The starting design is an 89-residue minibinder modelled against BLUF, a blue-light sensor from Rhodobacterales. Its first two helices lie across a helix of the target and the neighbouring strands and loops.

Target sequence: MSELMTISYRSLARLREPSSQLQAILEESRQRNDELGVTGILLFDGTYFMQTIEGPVEATASVFARIVEDGRHDDVVPFGVAKIAKRAFPDWTMELIGPEVTADIVPDMEEFDFTDRRLRLVHKAVKKIAA

Starting design: SKRIRTFQELFKQLAENGDYELAVAFLVEFVERFGGVRFPSSYSSISDSSLANLAENIDAFFEALEEAAEEGDEEEAVEIVKDFLEKLQ

This is the structural model for those sequences.
């Protein structure tokens, strides 16, 4: 049984054609994550991404390294990294939360306080919408 | 180097939390992704003596990595991480 971990980040989006590029990011993420047993959420407020991924340690670390290399964003700030006993989003290979909903959940995106408490509030809000 | 800064911040957070097995997993991924080499050890094979060596050497490691980050020298950063992983043997 592989140990599980989680990691989150905020980044500055670098999208020339946002509609098509967001679609490509989601499709690529879902395929990759399904293959590697990674789950998570991706929030986009029109300017910033915030993402949480979770899964087996080696797979999740590998996915994060690919995310850091991705040219469709910059200024990746990691936070909330930990071993976990169970996934927060076990049923989602990747779910995109769009700008209107993200702005409601994370109105403080640019000045985000990268604490565990604040991240838990973001996750709670996302789960509430999905319920 | 913004990419170096990202991993530098990540390793700092993991070290502060005492999550050294996670730290090694990310260091291995850094070397493999940015250095183009395979690193065969899994994080689950890290011995207690390797963890002690990590704690003993981590301040010097962060100081060296900060210098590479200031210079934007990703090749140097990869070499620093490779050297650090070798010291954990």
């Amino acid at each position: 049984m592989s140990e599980l971990m989680t990691i989150s980040y905020r980044s500055l989006a670098r999208l020339r054609e946002p509609s098509s590029q967001l679609q490509a990011i989601l499709e690529e993420s879902r395929q990759r994550n399904d293959e590697l047993g990674v789950t998570g959420i991706l929030l986009f407020d029109g300017t910033y991404f915030m993402q949480t991924i979770e899964g087996p340690v080696e797979a999740t670390a590998s996915v994060f390294a690919r995310i850091v290399e991705d040219g469709r964003h910059d200024d990746v700030v990691p936070f909330g990294v930990a071993k976990i006993a169970k996934r927060a989003f076990p049923d989602w290979t990747m779910e995109l939360i769009g700008p209107e909903v993200t702005a409601d959940i994370v109105p403080d995106m640019e000045e985000f306080d990268f604490t565990d408490r604040r991240l838990r509030l973001v996750h709670k809000a996302v789960k509430k919408i999905a319920a | 180097s913004k990419r170096i800064r990202t991993f530098q911040e990540l390793f700092k957070q993991l070290a502060e939390n005492g999550d050294y097995e996670l730290a090694v997993a990310f260091l291995v991924e850094f070397v493999e992704r940015f250095g183009g080499v395979r690193f065969p050890s899994s994080y689950s094979s890290i011995s207690d003596s390797s963890l002690a060596n990590l704690a003993e050497n981590i301040d010097a490691f962060f100081e060296a990595l900060e210098e590479a980050a200031e210079e934007g020298d990703e090749e140097e950063a990869v070499e620093i991480v490779k050297d650090f992983l070798e010291k954990l043997q």

The binder's Phe7, Leu10, Leu22 and Phe26 cover a hydrophobic patch that includes the target's Met5, Ile7, Phe64 and Val81. Salt bridges flank it, from binder Lys2 to target Asp74 and Asp75, Glu21 to target Lys83, and Arg33 to target Glu69. All structures and effects on binding here are computed, not measured, and reflect how a predicted interface was judged.

Each mutant carries a few swaps in the binder and is compared with the reference, the best design so far, which is initially the starting design.

The Lys2Arg, Leu14Phe, Glu29Trp mutant is predicted to engage the target far less strongly than the reference. In the reference, Leu14 rests on target Val81 and Glu29 on target Ala61 and Ser62. Larger rings may crowd these sites, but the mutant cannot be placed reliably enough to tell.

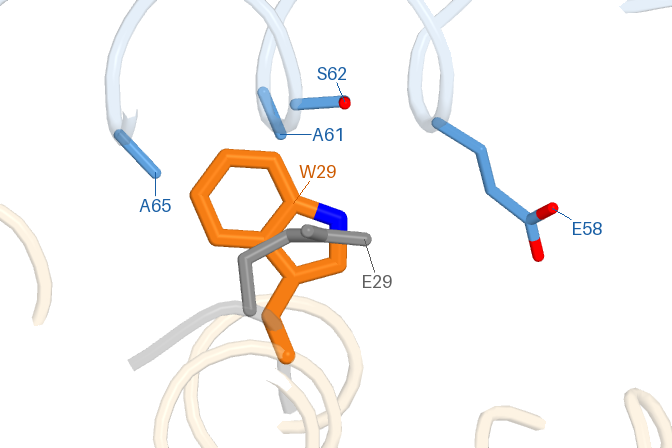
Glu29Trp near target Ala61 and Ser62, with the old side chain gray, the new one orange and target residues blue. In every panel, a dashed line is a polar contact in that particular model; only those that persist from model to model count as bonds in the text.

For Leu22Gln, Phe26Tyr and Glu29Asp together, the predicted strength of binding shrinks sharply, and no dependable docking emerges. Leu22 and Phe26 both lie against target Met5, so an amide and a hydroxyl here probably bring polar groups onto a surface ill suited to them.

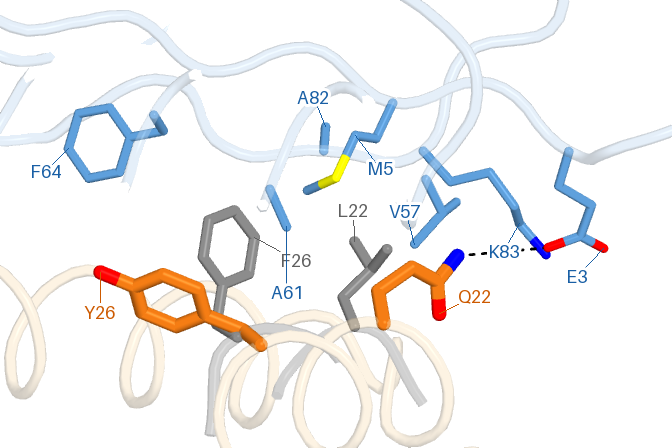
Leu22Gln and Phe26Tyr with target Met5, Val57, Ala61 and Phe64.

With Phe26Met and Arg33Tyr in place, the binder is predicted to underperform the reference by a wide margin. Met26 still reaches target Met5, Ile7 and Ala61 but misses Phe64. Tyr33 trades the salt bridge with target Glu69 for a hydrogen bond. Either change could be costly.

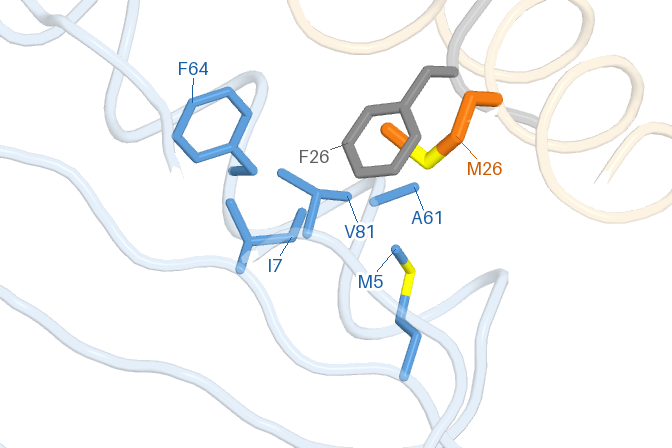
Phe26Met with target Met5, Ile7, Ala61 and Phe64.

The Gln13Leu, Arg33Asp mutant is expected to bind far less strongly, and its position on the target is uncertain. Leucine cannot make Gln13's hydrogen bond to the backbone of target Pro78, and aspartate would bring a negative charge towards target Glu69.

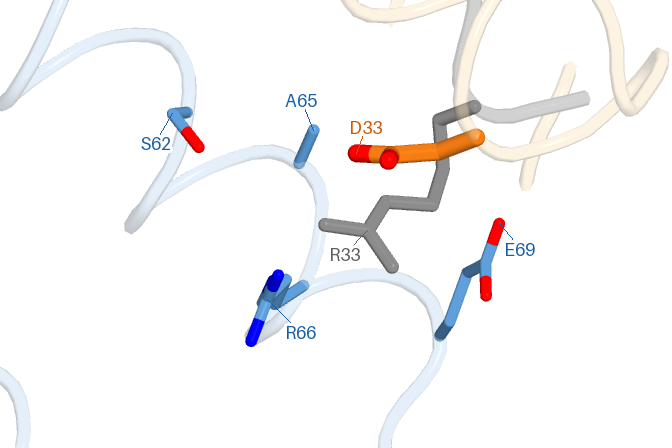
Arg33Asp with target Ala65, Arg66 and Glu69.

For the Glu9Tyr, Arg33Tyr mutant, predicted binding weakens. Tyr9 touches target Pro78 as the glutamate does, and Tyr33 stays against target Ala65, Arg66 and Glu69. However, the salt bridge at position 33 and the hydrogen bond from binder Gln13 both disappear, suggesting that packing alone does not replace them.

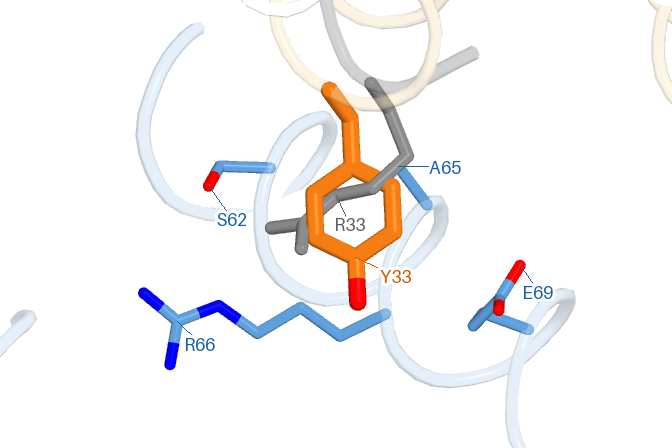
Arg33Tyr with target Ala65, Arg66 and Glu69.

With Arg3Lys, Glu21Pro and Phe26Leu, the binder falls far short of the reference in predicted binding and finds no clear placement. Proline cannot form Glu21's salt bridge to target Lys83 and may distort the helix, while leucine offers the hydrophobic patch less surface than Phe26.

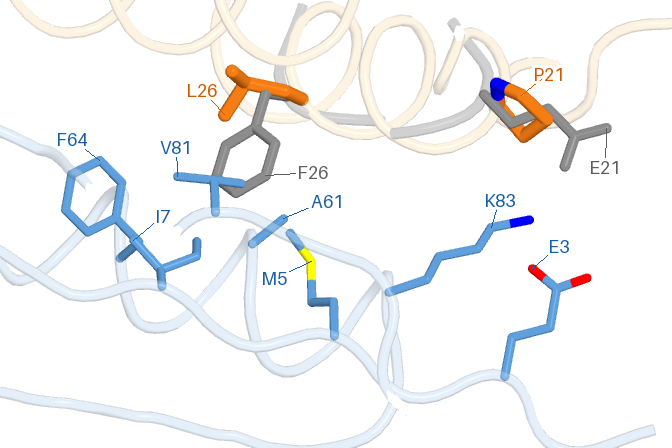
Phe26Leu and Glu21Pro with target Met5, Ile7, Phe64 and Lys83.

The Thr6Ile, Glu29Tyr, Tyr43Lys mutant is modelled as engaging the target much more weakly. Ile6 gains contact with target Val68 but lacks the hydroxyl that bonds Thr6 to the backbone of target Val76. Tyr29 extends to target Ala65, and position 43 has no lasting contact in either form. Binder Phe7 also loses target Phe64 and Val68, so the added bulk may disturb the fit.

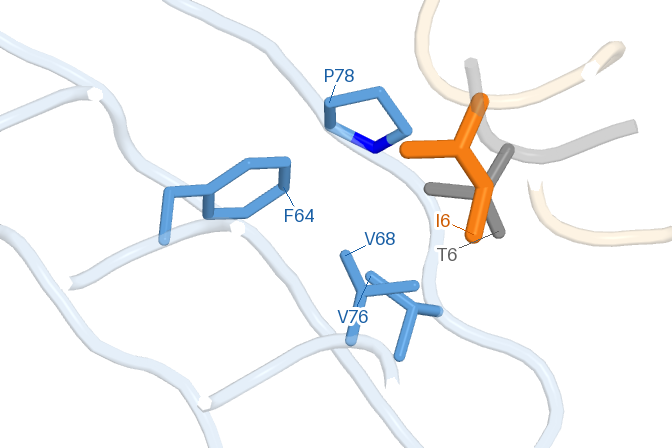
Thr6Ile with target Phe64, Val68, Val76 and Pro78.

For the Phe7Val, Leu22Val mutant, computed binding strength drops steeply. Phe7 spans target Phe64, Ala65 and Val68, whereas Val7 holds none of them, and Val22 loses target Ala82. Valine is hydrophobic but apparently too short for these sites.

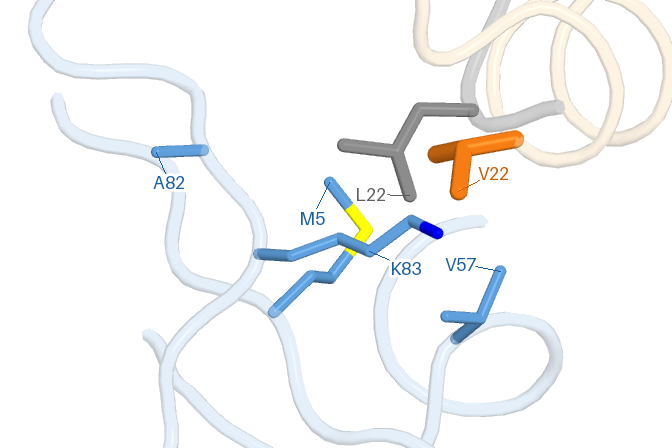
Leu22Val with target Met5, Val57, Ala82 and Lys83.

With Lys2Ile, Arg33Phe and Tyr43Phe in place, the binder is predicted to underperform the reference. Ile2 no longer engages target Asp74 and Asp75, and Phe33 keeps the arginine's packing without its salt bridge. Position 43 stays clear of the target, so the missing charge pairs are the likelier cause.

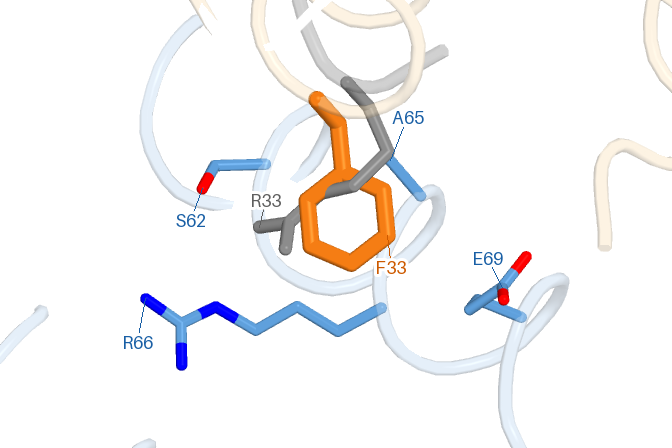
Arg33Phe with target Ala65, Arg66 and Glu69.

The Leu10Phe, Asp19Glu, Leu22Glu mutant is predicted to hold the target far less strongly, with no trustworthy bound arrangement. Asp19 lies outside the reference's interface, but Leu10 sits among target Ile7, Phe64, Pro78 and Val81, where a ring may not fit. Glu22 would put a charge against target Met5 and Val57.

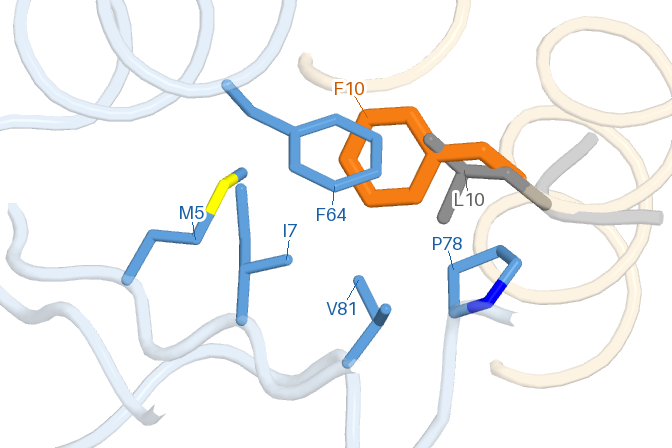
Leu10Phe with target Ile7, Phe64, Pro78 and Val81.

For the Ala25Val, Phe34Tyr mutant, the predicted strength of binding grows greatly. Ala25 only grazes the target, whereas Val25 rests against target Val57. Tyr34 keeps the ring's contact with target Glu69 and adds a hydrogen bond to the backbone of target Ala65. Nearby, binder Arg33 gains hydrogen bonds to target Ser62. These small additions seem to extend the fit without disrupting it, though their shares cannot be separated. This mutant becomes the reference.

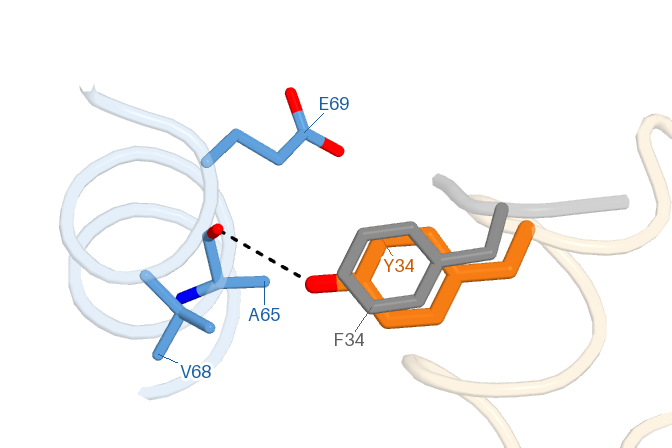
Phe34Tyr with target Ala65, Val68 and Glu69.

With Asn17Ile and Phe26Met, the binder trails the new reference in predicted binding. Position 17 only brushes target Val81 either way, while Met26 retains target Ala61 but loses Met5, Ile7 and Phe64. A new salt bridge from binder Asp19 to target Lys83 apparently cannot make up for the ring.

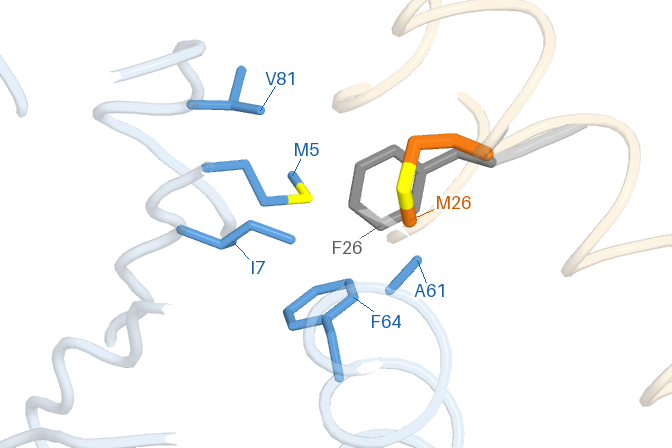
Phe26Met with target Met5, Ile7, Ala61 and Phe64.

The Gln13Lys, Arg33Glu mutant is expected to engage the target far less strongly. Lys13 gives up the hydrogen bond to target Pro78. Glu33 still touches target Ala65 and Arg66 but loses Ser62 and Glu69. Although the reversal removes a like-charge pairing with target Arg66, the bond to Glu69 seems to matter more.

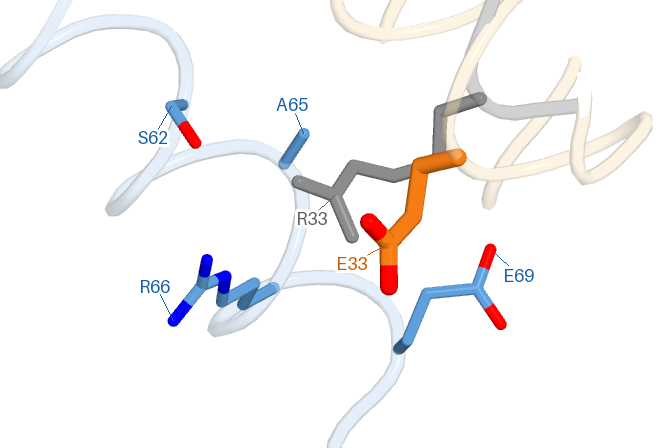
Arg33Glu with target Ser62, Ala65, Arg66 and Glu69.

For Leu10Met, Glu29Met and Arg33Tyr together, modelled binding weakens greatly. Met10 keeps the leucine's partners, but Met29 loses target Ser62, and Tyr33 forfeits both the hydrogen bonds to that serine and the salt bridge to target Glu69. Binder Phe7 and Phe26 also slip off target Phe64, suggesting a looser centre.

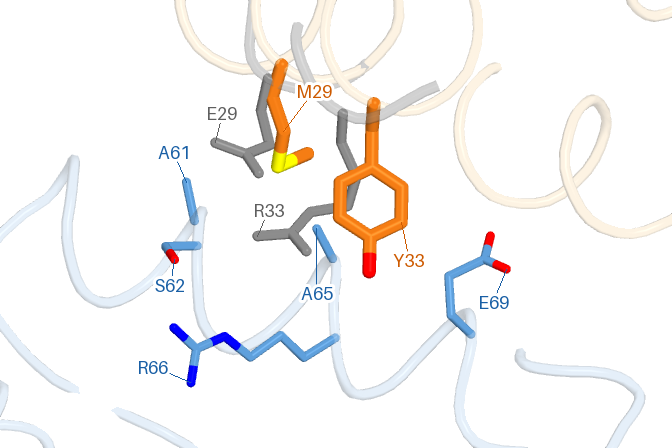
Arg33Tyr and Glu29Met with target Ala61, Ser62, Ala65 and Glu69.

With Arg3Lys, Lys12Arg and Arg33Ala in place, the binder is predicted to underperform the reference badly. Lys3 preserves the salt bridge that Arg3 makes to target Glu69 in this reference, and position 12 makes no lasting contact. Suspicion falls on Ala33, which replaces the arginine's whole network with a faint touch on target Ala65.

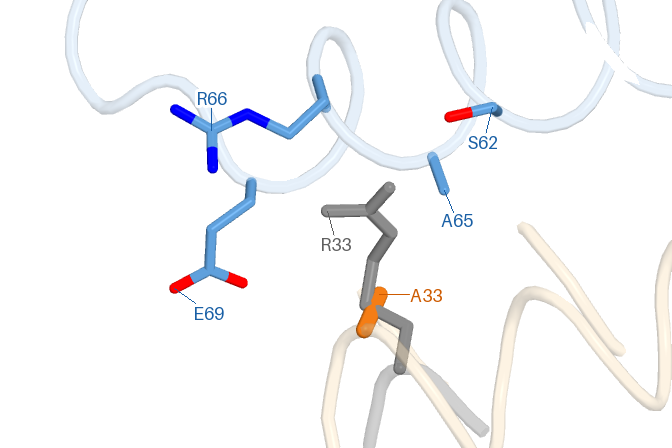
Arg33Ala with target Ser62, Ala65, Arg66 and Glu69.

The Asn17Gln, Arg33Ala, Asn53Lys mutant is predicted to bind less strongly than the reference. Ala33 again hardly reaches the target, and position 53 remains away from it. The longer Gln17 makes a hydrogen bond to the backbone of target Val81, which may explain why this loss is milder than the previous one.

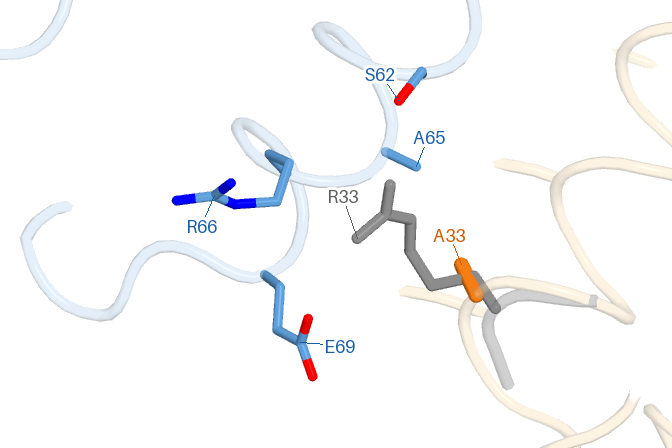
Arg33Ala beside target Ala65, Arg66 and Glu69.

For the Glu21Leu, Glu29Gln, Ser41Ile mutant, predicted binding strengthens. Leu21 exchanges the salt bridge with target Lys83 for contact with target Met1. Gln29 stays on target Ala61 and Ser62, and position 41 has no lasting contact before or after. Binder Val25 and Tyr43 now meet target Glu58, although Arg33 loses its bonds to target Ser62. Shedding negative charge near the target's acidic Glu3 and Glu58 may help, but no swap is tested alone. This mutant becomes the reference.

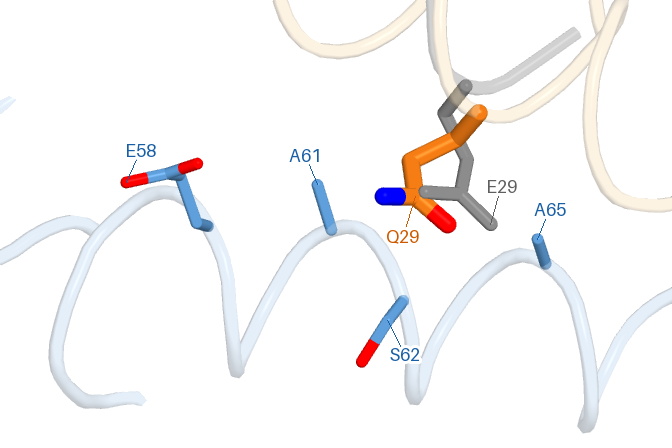
Glu29Gln with target Glu58, Ala61, Ser62 and Ala65.

With Phe7Leu, Leu21Met and Tyr34Arg, the binder falls well below the reference in predicted binding. Leu7, like valine earlier, loses the ring's contacts, and Met21 scarcely meets target Met1. Arg34 gives up the hydrogen bond to target Ala65 and pairs with target Glu69 while binder Arg33 lets go of it, so the salt bridge merely moves.

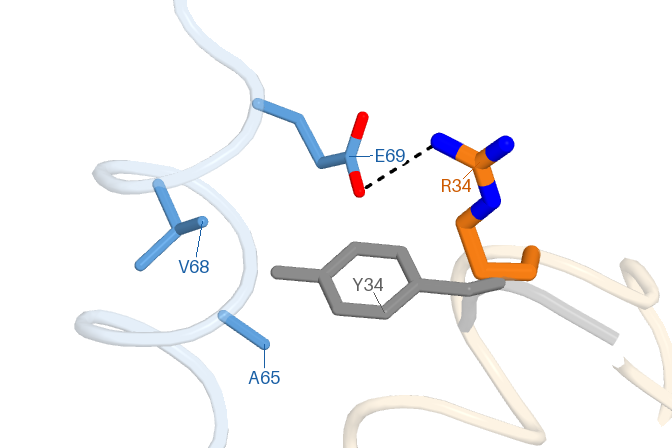
Tyr34Arg with target Ala65, Val68 and Glu69.

The best design overall carries Glu21Leu, Ala25Val, Glu29Gln, Phe34Tyr and Ser41Ile. Its interface is modelled with confidence, and it is predicted to bind far better than the starting design.

Final design: SKRIRTFQELFKQLAENGDYLLAVVFLVQFVERYGGVRFPISYSSISDSSLANLAENIDAFFEALEEAAEEGDEEEAVEIVKDFLEKLQ

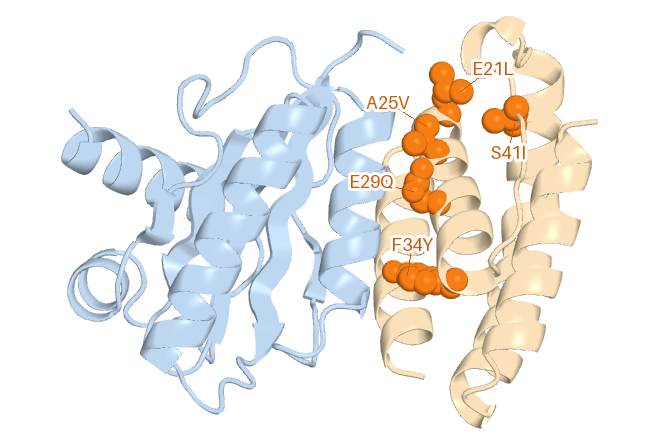
The whole final complex, with the target pale blue, the binder pale orange and side chains that differ from the start as orange spheres.

Since the swaps come in groups, the lessons for single positions are inferences. The predictions favor a closely fitted hydrophobic centre, with phenylalanines at binder positions 7 and 26 against target Phe64, leucines at 10 and 22, and valine at 25 against target Val57. Around it, they favor hydrogen bonds from binder Thr6, Gln13 and Tyr34 to the backbone of target Val76, Pro78 and Ala65, respectively. They also favor positive side chains facing the target's acids, Lys2 at Asp74 and Asp75, and Arg3 and Arg33 at Glu69, while uncharged residues suit binder positions 21 and 29.

The changes to avoid, by these predictions, are shrinking the central rings, putting polar groups on the hydrophobic patch, placing large aromatics at position 29, and replacing Arg33, whose every substitute appears in a mutant predicted to bind more weakly.